A nanobody against a DUF86 domain-containing protein

The target is a DUF86 domain-containing protein from Desulfuribacillus alkaliarsenatis.

Target sequence: MLTKKIADLQKNILLLEQIKAEISIDNLHEDEVKYWAIERGLQLSVEIVIDIANILISANDWETPDTYRETLLKLGEKEIVPKAFAEKISGMAHFRNILVHDYLEMDENILKEVLTVGIADIVKYIDYVNRYLKS

Starting nanobody sequence: QVQLQESGGGLVQAGGSLRLSCAASGSISRIYNMGWYRQAPGKEREFVAGIFNNGNTNYADSVKGRFTISRDNDTVYLQMNSLKPEDTAVYYCAALASTRDDPDSIDFYWGQGTQVTVSS

Computed backbone of the complex, before any changes:
């Protein structure tokens, strides 16, 4: 279950990086099909990040937090990822809510930032989780 | 700066095999993934296979069971068996990596490509 979630997230990252290499970051609407793929791929990736965190919390019999943001912060508290890194990625919960519920509030600058910085954070997240699982 | 150097492409008959290699070099801090993409004439570039630094592999459905990706240090290999004419494409090596100058920034680096041609 956790192994499959990690593999799915890794596959999503590779597809997103391919699309990113094929588009102009300054003109995301140049290809509407790729634009929709980016939004959906980012949404799925953030959902998998949160799913992995919930699985780790449950596997350690820790109390489940009330919010996605608190869920990501708990990985820092429990030293699965560095605390500063957990604080950095805790904003993914807000971004996911915009994609799912509030697409009219989608700022292209936010999407650009997630494409350039957020994907790197997801890659680091997987690396930290994998190192934790080897211990 | 990360440089990727591909080798092993060529012409092969349907049913045959080829092994592609790709070596990464430069001011590398960490390689998170190495893999292969391909682009056939008139088509968009598509993912073929990738391997992450924990050993996890990913394959496109069209190559599962026929292609095998492996990695030895900073070199990635793609063993391509049971080749079909539809596998004809330029194959690009790719790496997801950070550099020593900016180890917190992770980017996707591309090779120059190597032609694979599968004849009937």
């Amino acid at each position: 279950m956790l192994t499959k979630k990690i593999a799915d997230l890794q596959k999503n990252i590779l597809l997103l990086e391919q699309i990113k290499a094929e588009i102009s970051i300054d003109n995301l609407h140049e290809d509407e099909v790729k634009y929709w793929a980016i939004e959906r791929g980012l949404q799925l990736s953030v959902e998998i990040v949160i799913d992995i965190a919930n699985i780790l919390i449950s596997a350690n019999d820790w109390e489940t937090p009330d919010t996605y943001r608190e869920t990501l912060l708990k990985l820092g508290e429990k030293e699965i990822v560095p605390k500063a890194f957990a604080e950095k990625i805790s904003g993914m919960a807000h971004f996911r809510n915009i994609l799912v519920h509030d697409y009219l509030e989608m700022d292209e600058n936010i999407l650009k930032e997630v494409l350039t910085v957020g994907i790197a954070d997801i890659v680091k997240y997987i690396d930290y989780v994998n190192r934790y699982l080897k211990s | 700066q990360v440089q990727l150097q591909e080798s092993g492409g060529g012409l092969v008959q349907a049913g045959g095999s080829l092994r592609l290699s790709c070596a990464a070099s430069g001011s590398i801090s960490r390689i998170y993934n190495m893999g292969w993409y391909r682009q056939a004439p008139g088509k968009e570039r598509e993912f073929v296979a990738g391997i992450f630094n924990n050993g996890n592999t990913n394959y496109a459905d069209s190559v599962k069971g026929r292609f095998t990706i492996s990695r030895d240090n900073d070199t990635v290999y793609l063993q391509m068996n049971s080749l079909k004419p539809e596998d004809t494409a330029v194959y690009y090596c790719a790496a997801l990596a950070s550099t020593r100058d900016d180890p917190d920034s992770i980017d996707f680096y591309w090779g120059q490509g190597t032609q694979v041609t599968v004849s009937s």

All structures and binding outcomes here are computer predictions, not measurements.

The first round makes the swap Y32W in the binder's CDR1 loop (numbering runs sequentially along each chain). It is predicted to reduce affinity relative to the starting design, which remains the baseline. The tyrosine rests against target V123 and D127, whereas the tryptophan variant cannot be placed reliably on the target. The larger ring may not fit the same space.

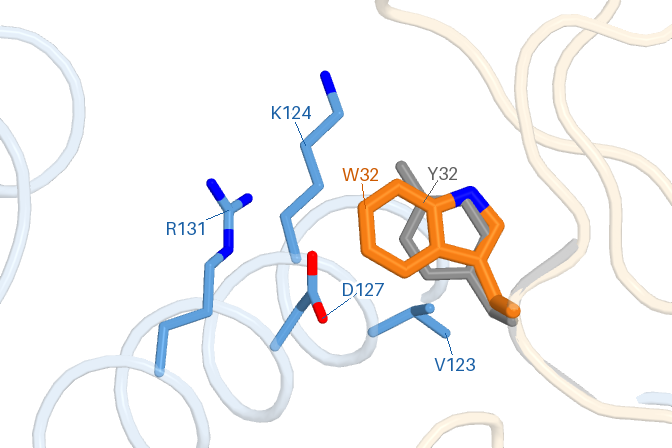
Y32W laid onto the earlier pose near target V123, K124, D127 and R131, with the old side chain gray, the new one orange and target residues blue. These views use one predicted model apiece and draw its polar contacts as dashes; the text follows the consensus of the predictions, so the two can differ.

Round two tries R30G, also in CDR1, and the variant is expected to bind less tightly than the baseline. The arginine forms a salt bridge with target D127, although it also lies near the positive target R131. With glycine, no dependable binding geometry emerges. Losing the bridge and loosening the loop plausibly cost more than relieving the repulsion gains.

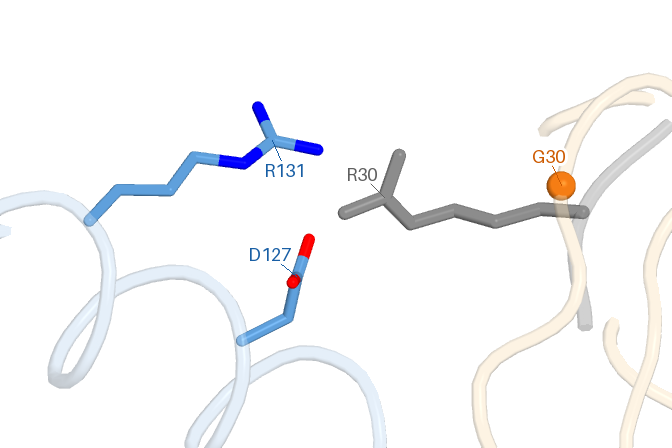
R30G beside target D127 and R131.

In round three, Y32T + I106P makes the nanobody a poorer predicted binder than the baseline. Binder Y32 and the CDR3 residue I106 together cover target A120, V123, K124 and D127. Smaller side chains may leave this patch exposed, and proline could distort the loop, but the variant's placement is uncertain and neither swap can be blamed alone.

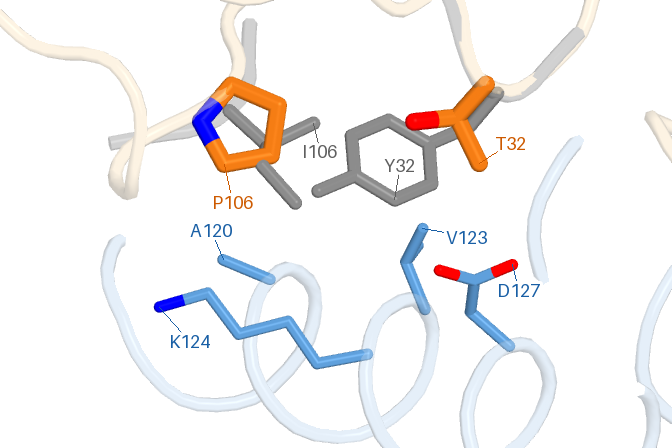
Y32T + I106P laid onto the earlier pose, with target A120, V123, K124 and D127.

Round four brings F52P + N58L into CDR2, and the variant is predicted to bind worse. In the baseline, binder F52 lies against target Q10 and L14, while binder N58 only grazes target A7, K11 and L14. The variant has no trustworthy pose. Trading an aromatic ring for proline is a possible cause, though the leucine may also contribute.

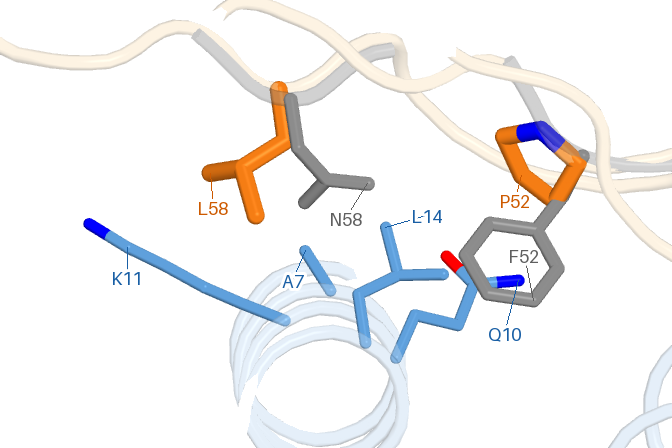
F52P + N58L laid onto the earlier pose, with target A7, Q10, K11 and L14.

Round five tests F52W, which is computed to be strongly affinity-enhancing. Tryptophan keeps the phenylalanine's contacts with target Q10 and L14 and also reaches I13. Its broader ring probably buries more of the nonpolar face of this helix. The variant becomes the baseline.

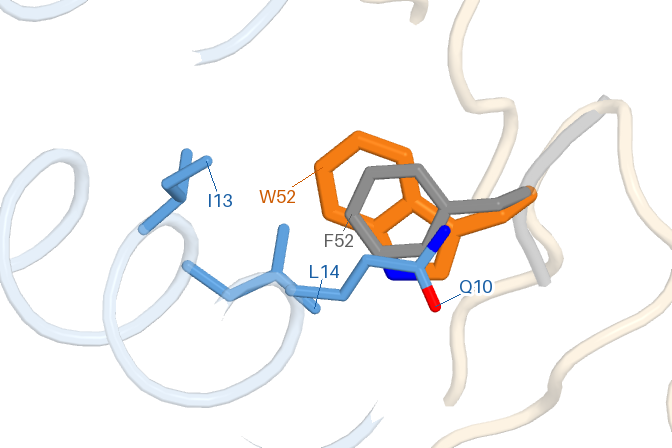
F52W with target Q10, I13 and L14.

The N56W variant of round six is expected to bind far less tightly than the baseline. This CDR2 asparagine touches and hydrogen-bonds to target Q10, whereas tryptophan lies against target T3 and I6. Among other changes, binder N54 trades its hydrogen bond with target Q10 for one with N130, and binder N58 loses target L14. The new packing apparently cannot make up for the disrupted bonding around Q10.

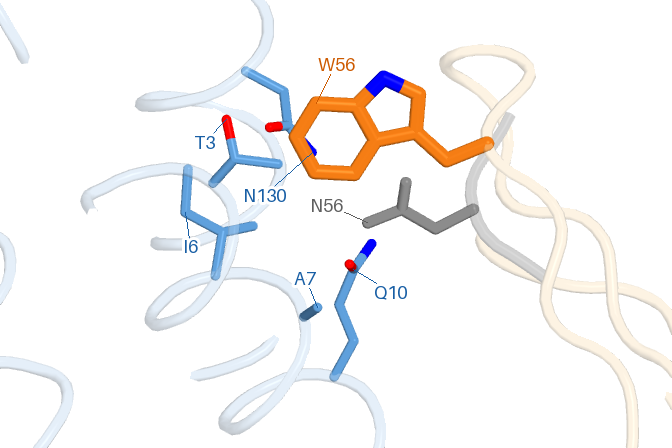
N56W with target T3, I6, A7, Q10 and N130.

In round seven, N54D + N58F makes the nanobody a better predicted binder than the baseline. Aspartate at binder position 54 keeps the hydrogen bond to target Q10 and adds one to N130. At position 58, where asparagine meets only target L14, phenylalanine spreads across A7, Q10, K11 and L14. Either the added bond or the wider coverage could account for the gain, and both swaps are carried forward.

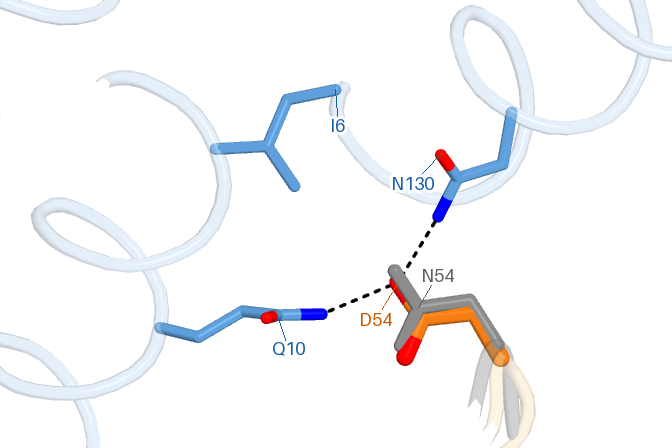
N54D with target I6, Q10 and N130.

Round eight introduces F108R in CDR3, and the variant is modelled to bind better. Phenylalanine sits against target E17 with no charge to complement it. Arginine preserves that contact and adds a salt bridge, which likely outweighs the loss of contact between binder W110 and target A21. The swap joins the baseline.

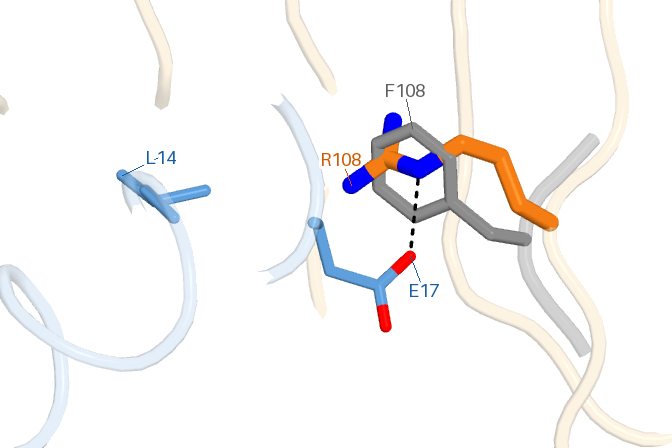
F108R with target L14 and E17.

Round nine tests F58S, and the prediction is reduced affinity. Of the target stretch that the ring covers, A7, Q10, K11 and L14, serine reaches only K11. Small gains elsewhere, including a hydrogen bond from binder Y37 to the backbone of target L14, do not appear to compensate. The ring's breadth seems to matter, and F58 stays.

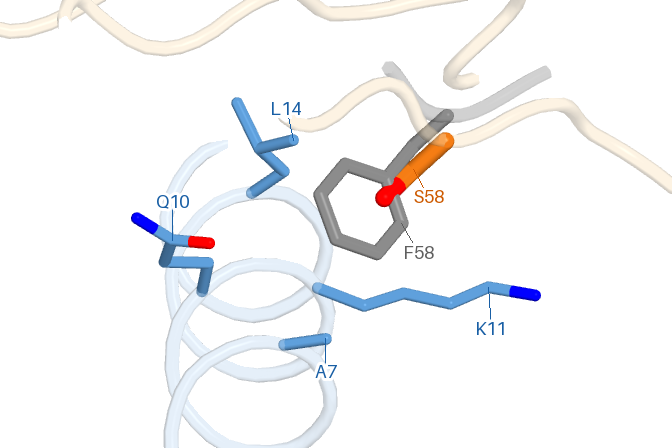
F58S with target A7, Q10, K11 and L14.

Round ten combines R30Y + W52M + L96I + R108H, a variant expected to bind far less tightly than the baseline. Binder Y30 offers target D127 a hydrogen bond in place of a salt bridge, and binder H108 touches target E17 without the ionic pairing. Methionine keeps target Q10 and L14 but loses I13 and V123, both of which W52 reaches in this baseline. Binder I96 does gain target V123. The lost bridges and reduced aromatic coverage are likely causes, but their shares cannot be separated.

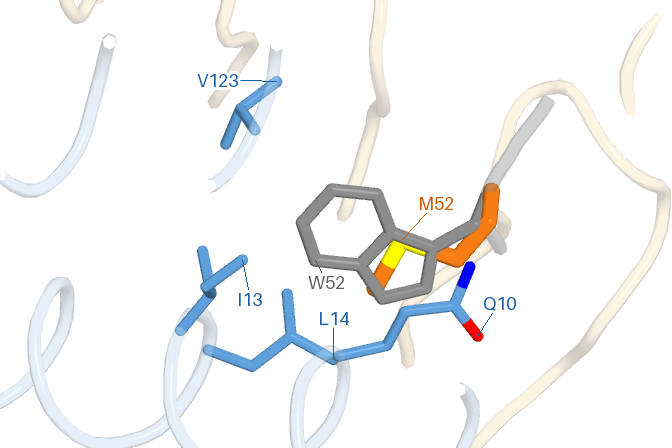
W52M with target Q10, I13, L14 and V123.

In round eleven, F58D makes the nanobody a far poorer predicted binder than the baseline. The binder shifts on the target, and the aspartate hydrogen-bonds to target Y128 instead of covering A7, Q10, K11 and L14. Binder F47, W52 and N56 lose interactions with target Q18, V123 and Q10, respectively. A short, charged group seems ill suited to the surface that the ring covers.

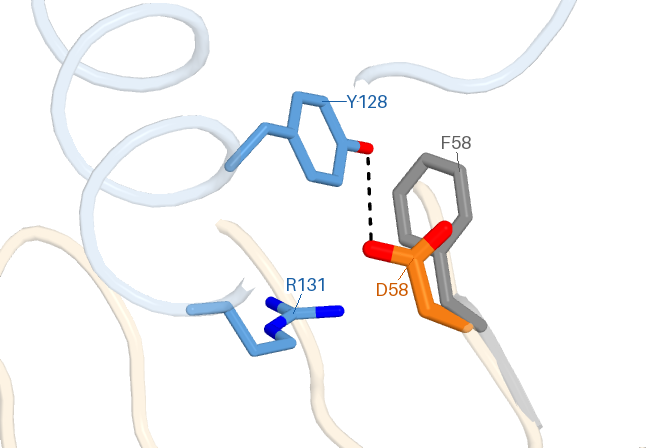
F58D with target Y128 and R131, the old binder laid onto the new pose.

Round twelve tries N53H in CDR2, and the variant is predicted to bind worse. The asparagine hydrogen-bonds to target D127, which histidine only brushes. Histidine can also donate a hydrogen bond, so the difficulty is probably one of shape and orientation.

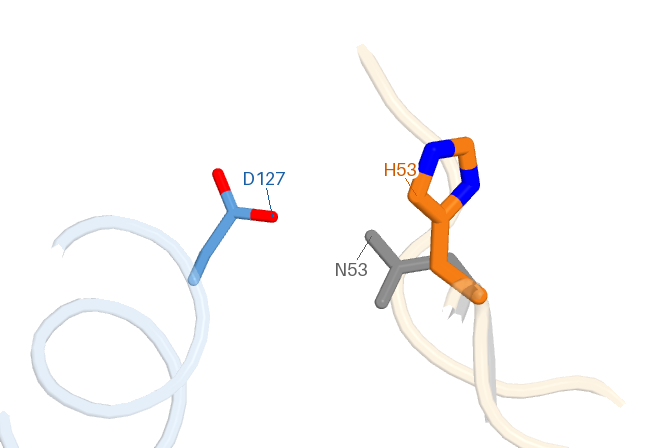
N53H beside target D127.

Round thirteen tests N53D, which is computed to lower affinity. Aspartate has nearly the shape of asparagine, but it replaces the hydrogen bond to target D127 with a negative charge beside that residue's own. Binder R30, D54 and N56 also lose some packing. Taken with the histidine result, this suggests that the site needs a well-placed donor.

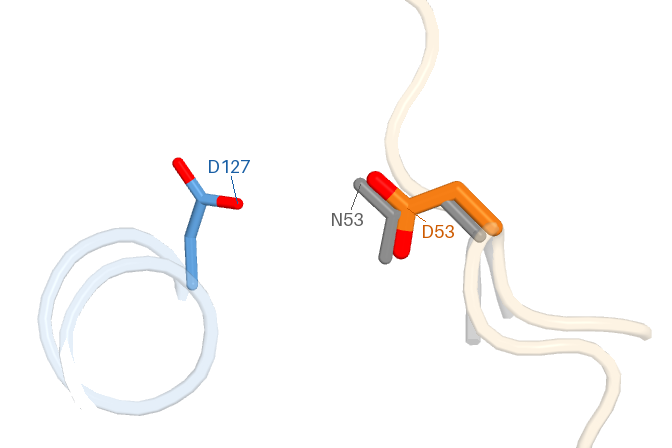
N53D beside target D127.

Round fourteen restores two starting residues with W52F + D54N, and the variant is expected to bind less tightly than the baseline. The smaller ring gives up target I13 and V123, and the asparagine loses the hydrogen bond to target N130. A new salt bridge from binder D104 to target K124 appears insufficient to offset this. The result agrees with round five but does not isolate position 54, and the baseline stands.

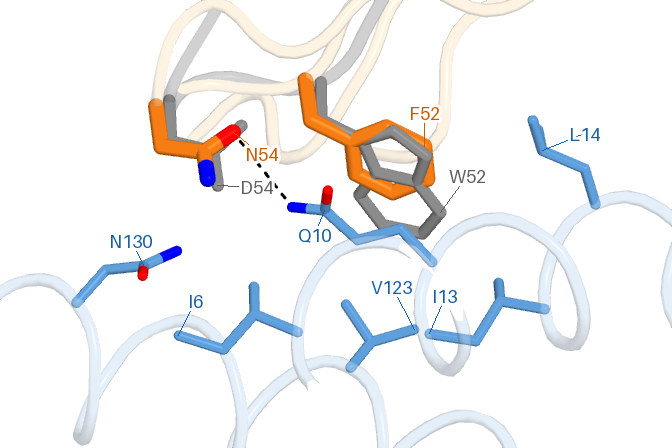
W52F + D54N with target Q10, I13, L14, V123 and N130.

In round fifteen, N33M + L96F + D104E + I106V makes the nanobody a better predicted binder than the baseline. In CDR1, methionine settles against target L14, which asparagine hardly reaches. In CDR3, F96 keeps the leucine's contact with target E17 and extends to I13, I119 and V123. Binder E104 hydrogen-bonds to target Y128 in place of a backbone hydrogen bond with K124, and binder V106 retains target V123 and K124 but loses A120. Fuller hydrophobic coverage is a reasonable explanation, although no single swap can take the credit. All four are kept.

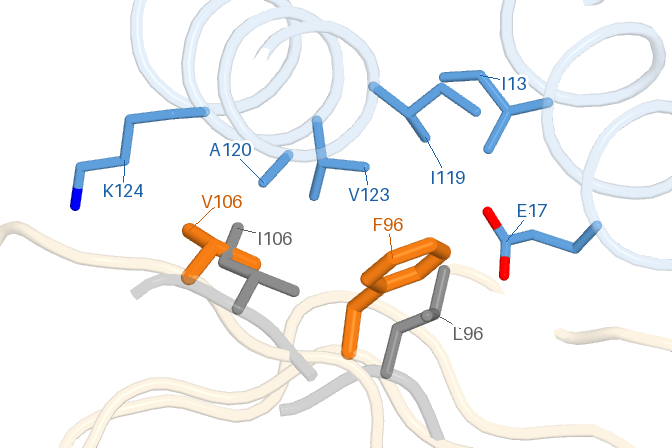
L96F + I106V with target I13, E17, I119, A120, V123 and K124.

The best design overall carries N33M + F52W + N54D + N58F + L96F + D104E + I106V + F108R. It is predicted to bind far better than the starting nanobody, and its interface is modelled with confidence.

Final sequence: QVQLQESGGGLVQAGGSLRLSCAASGSISRIYMMGWYRQAPGKEREFVAGIWNDGNTFYADSVKGRFTISRDNDTVYLQMNSLKPEDTAVYYCAAFASTRDDPESVDRYWGQGTQVTVSS

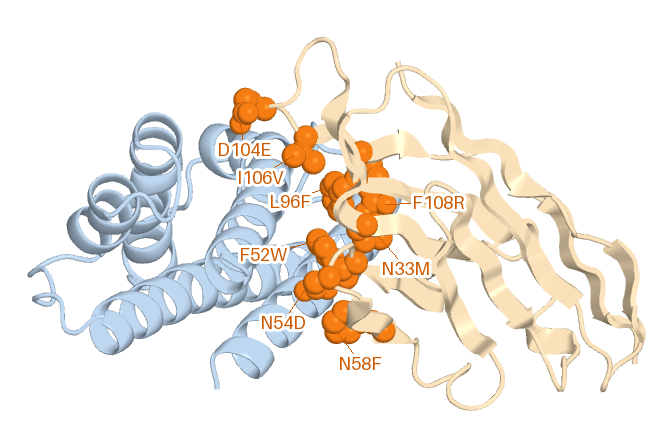
The whole final complex, with the target pale blue, the binder pale orange and side chains that differ from the start as orange spheres.

The predictions favor a binder that covers the target's helical surface around I13, L14 and V123 with broad nonpolar side chains. The clearest evidence is for tryptophan at binder position 52 and phenylalanine at 58. Binder M33, F96 and V106 fit the same picture, but they are supported only as a group with E104. Binder Y32 is worth retaining, and framework residues Y37 and F47 add contacts around target L14 and Q18, though neither is tested.

Around this core, the predictions favor matched polar partners: arginines at binder positions 30 and 108 for target D127 and E17, and asparagines at binder 53 and 56 for target D127 and Q10. Binder D54 links target Q10 and N130, although its own contribution is unresolved. The predictions argue against serine and especially aspartate at binder position 58, tryptophan at 32 or 56, glycine at 30, and histidine or aspartate at 53. Proline at 52 or 106 is also suspect, though each is tried only alongside another swap. Added bulk appears to help where it extends existing nonpolar contact, and to hurt where it displaces a hydrogen bond.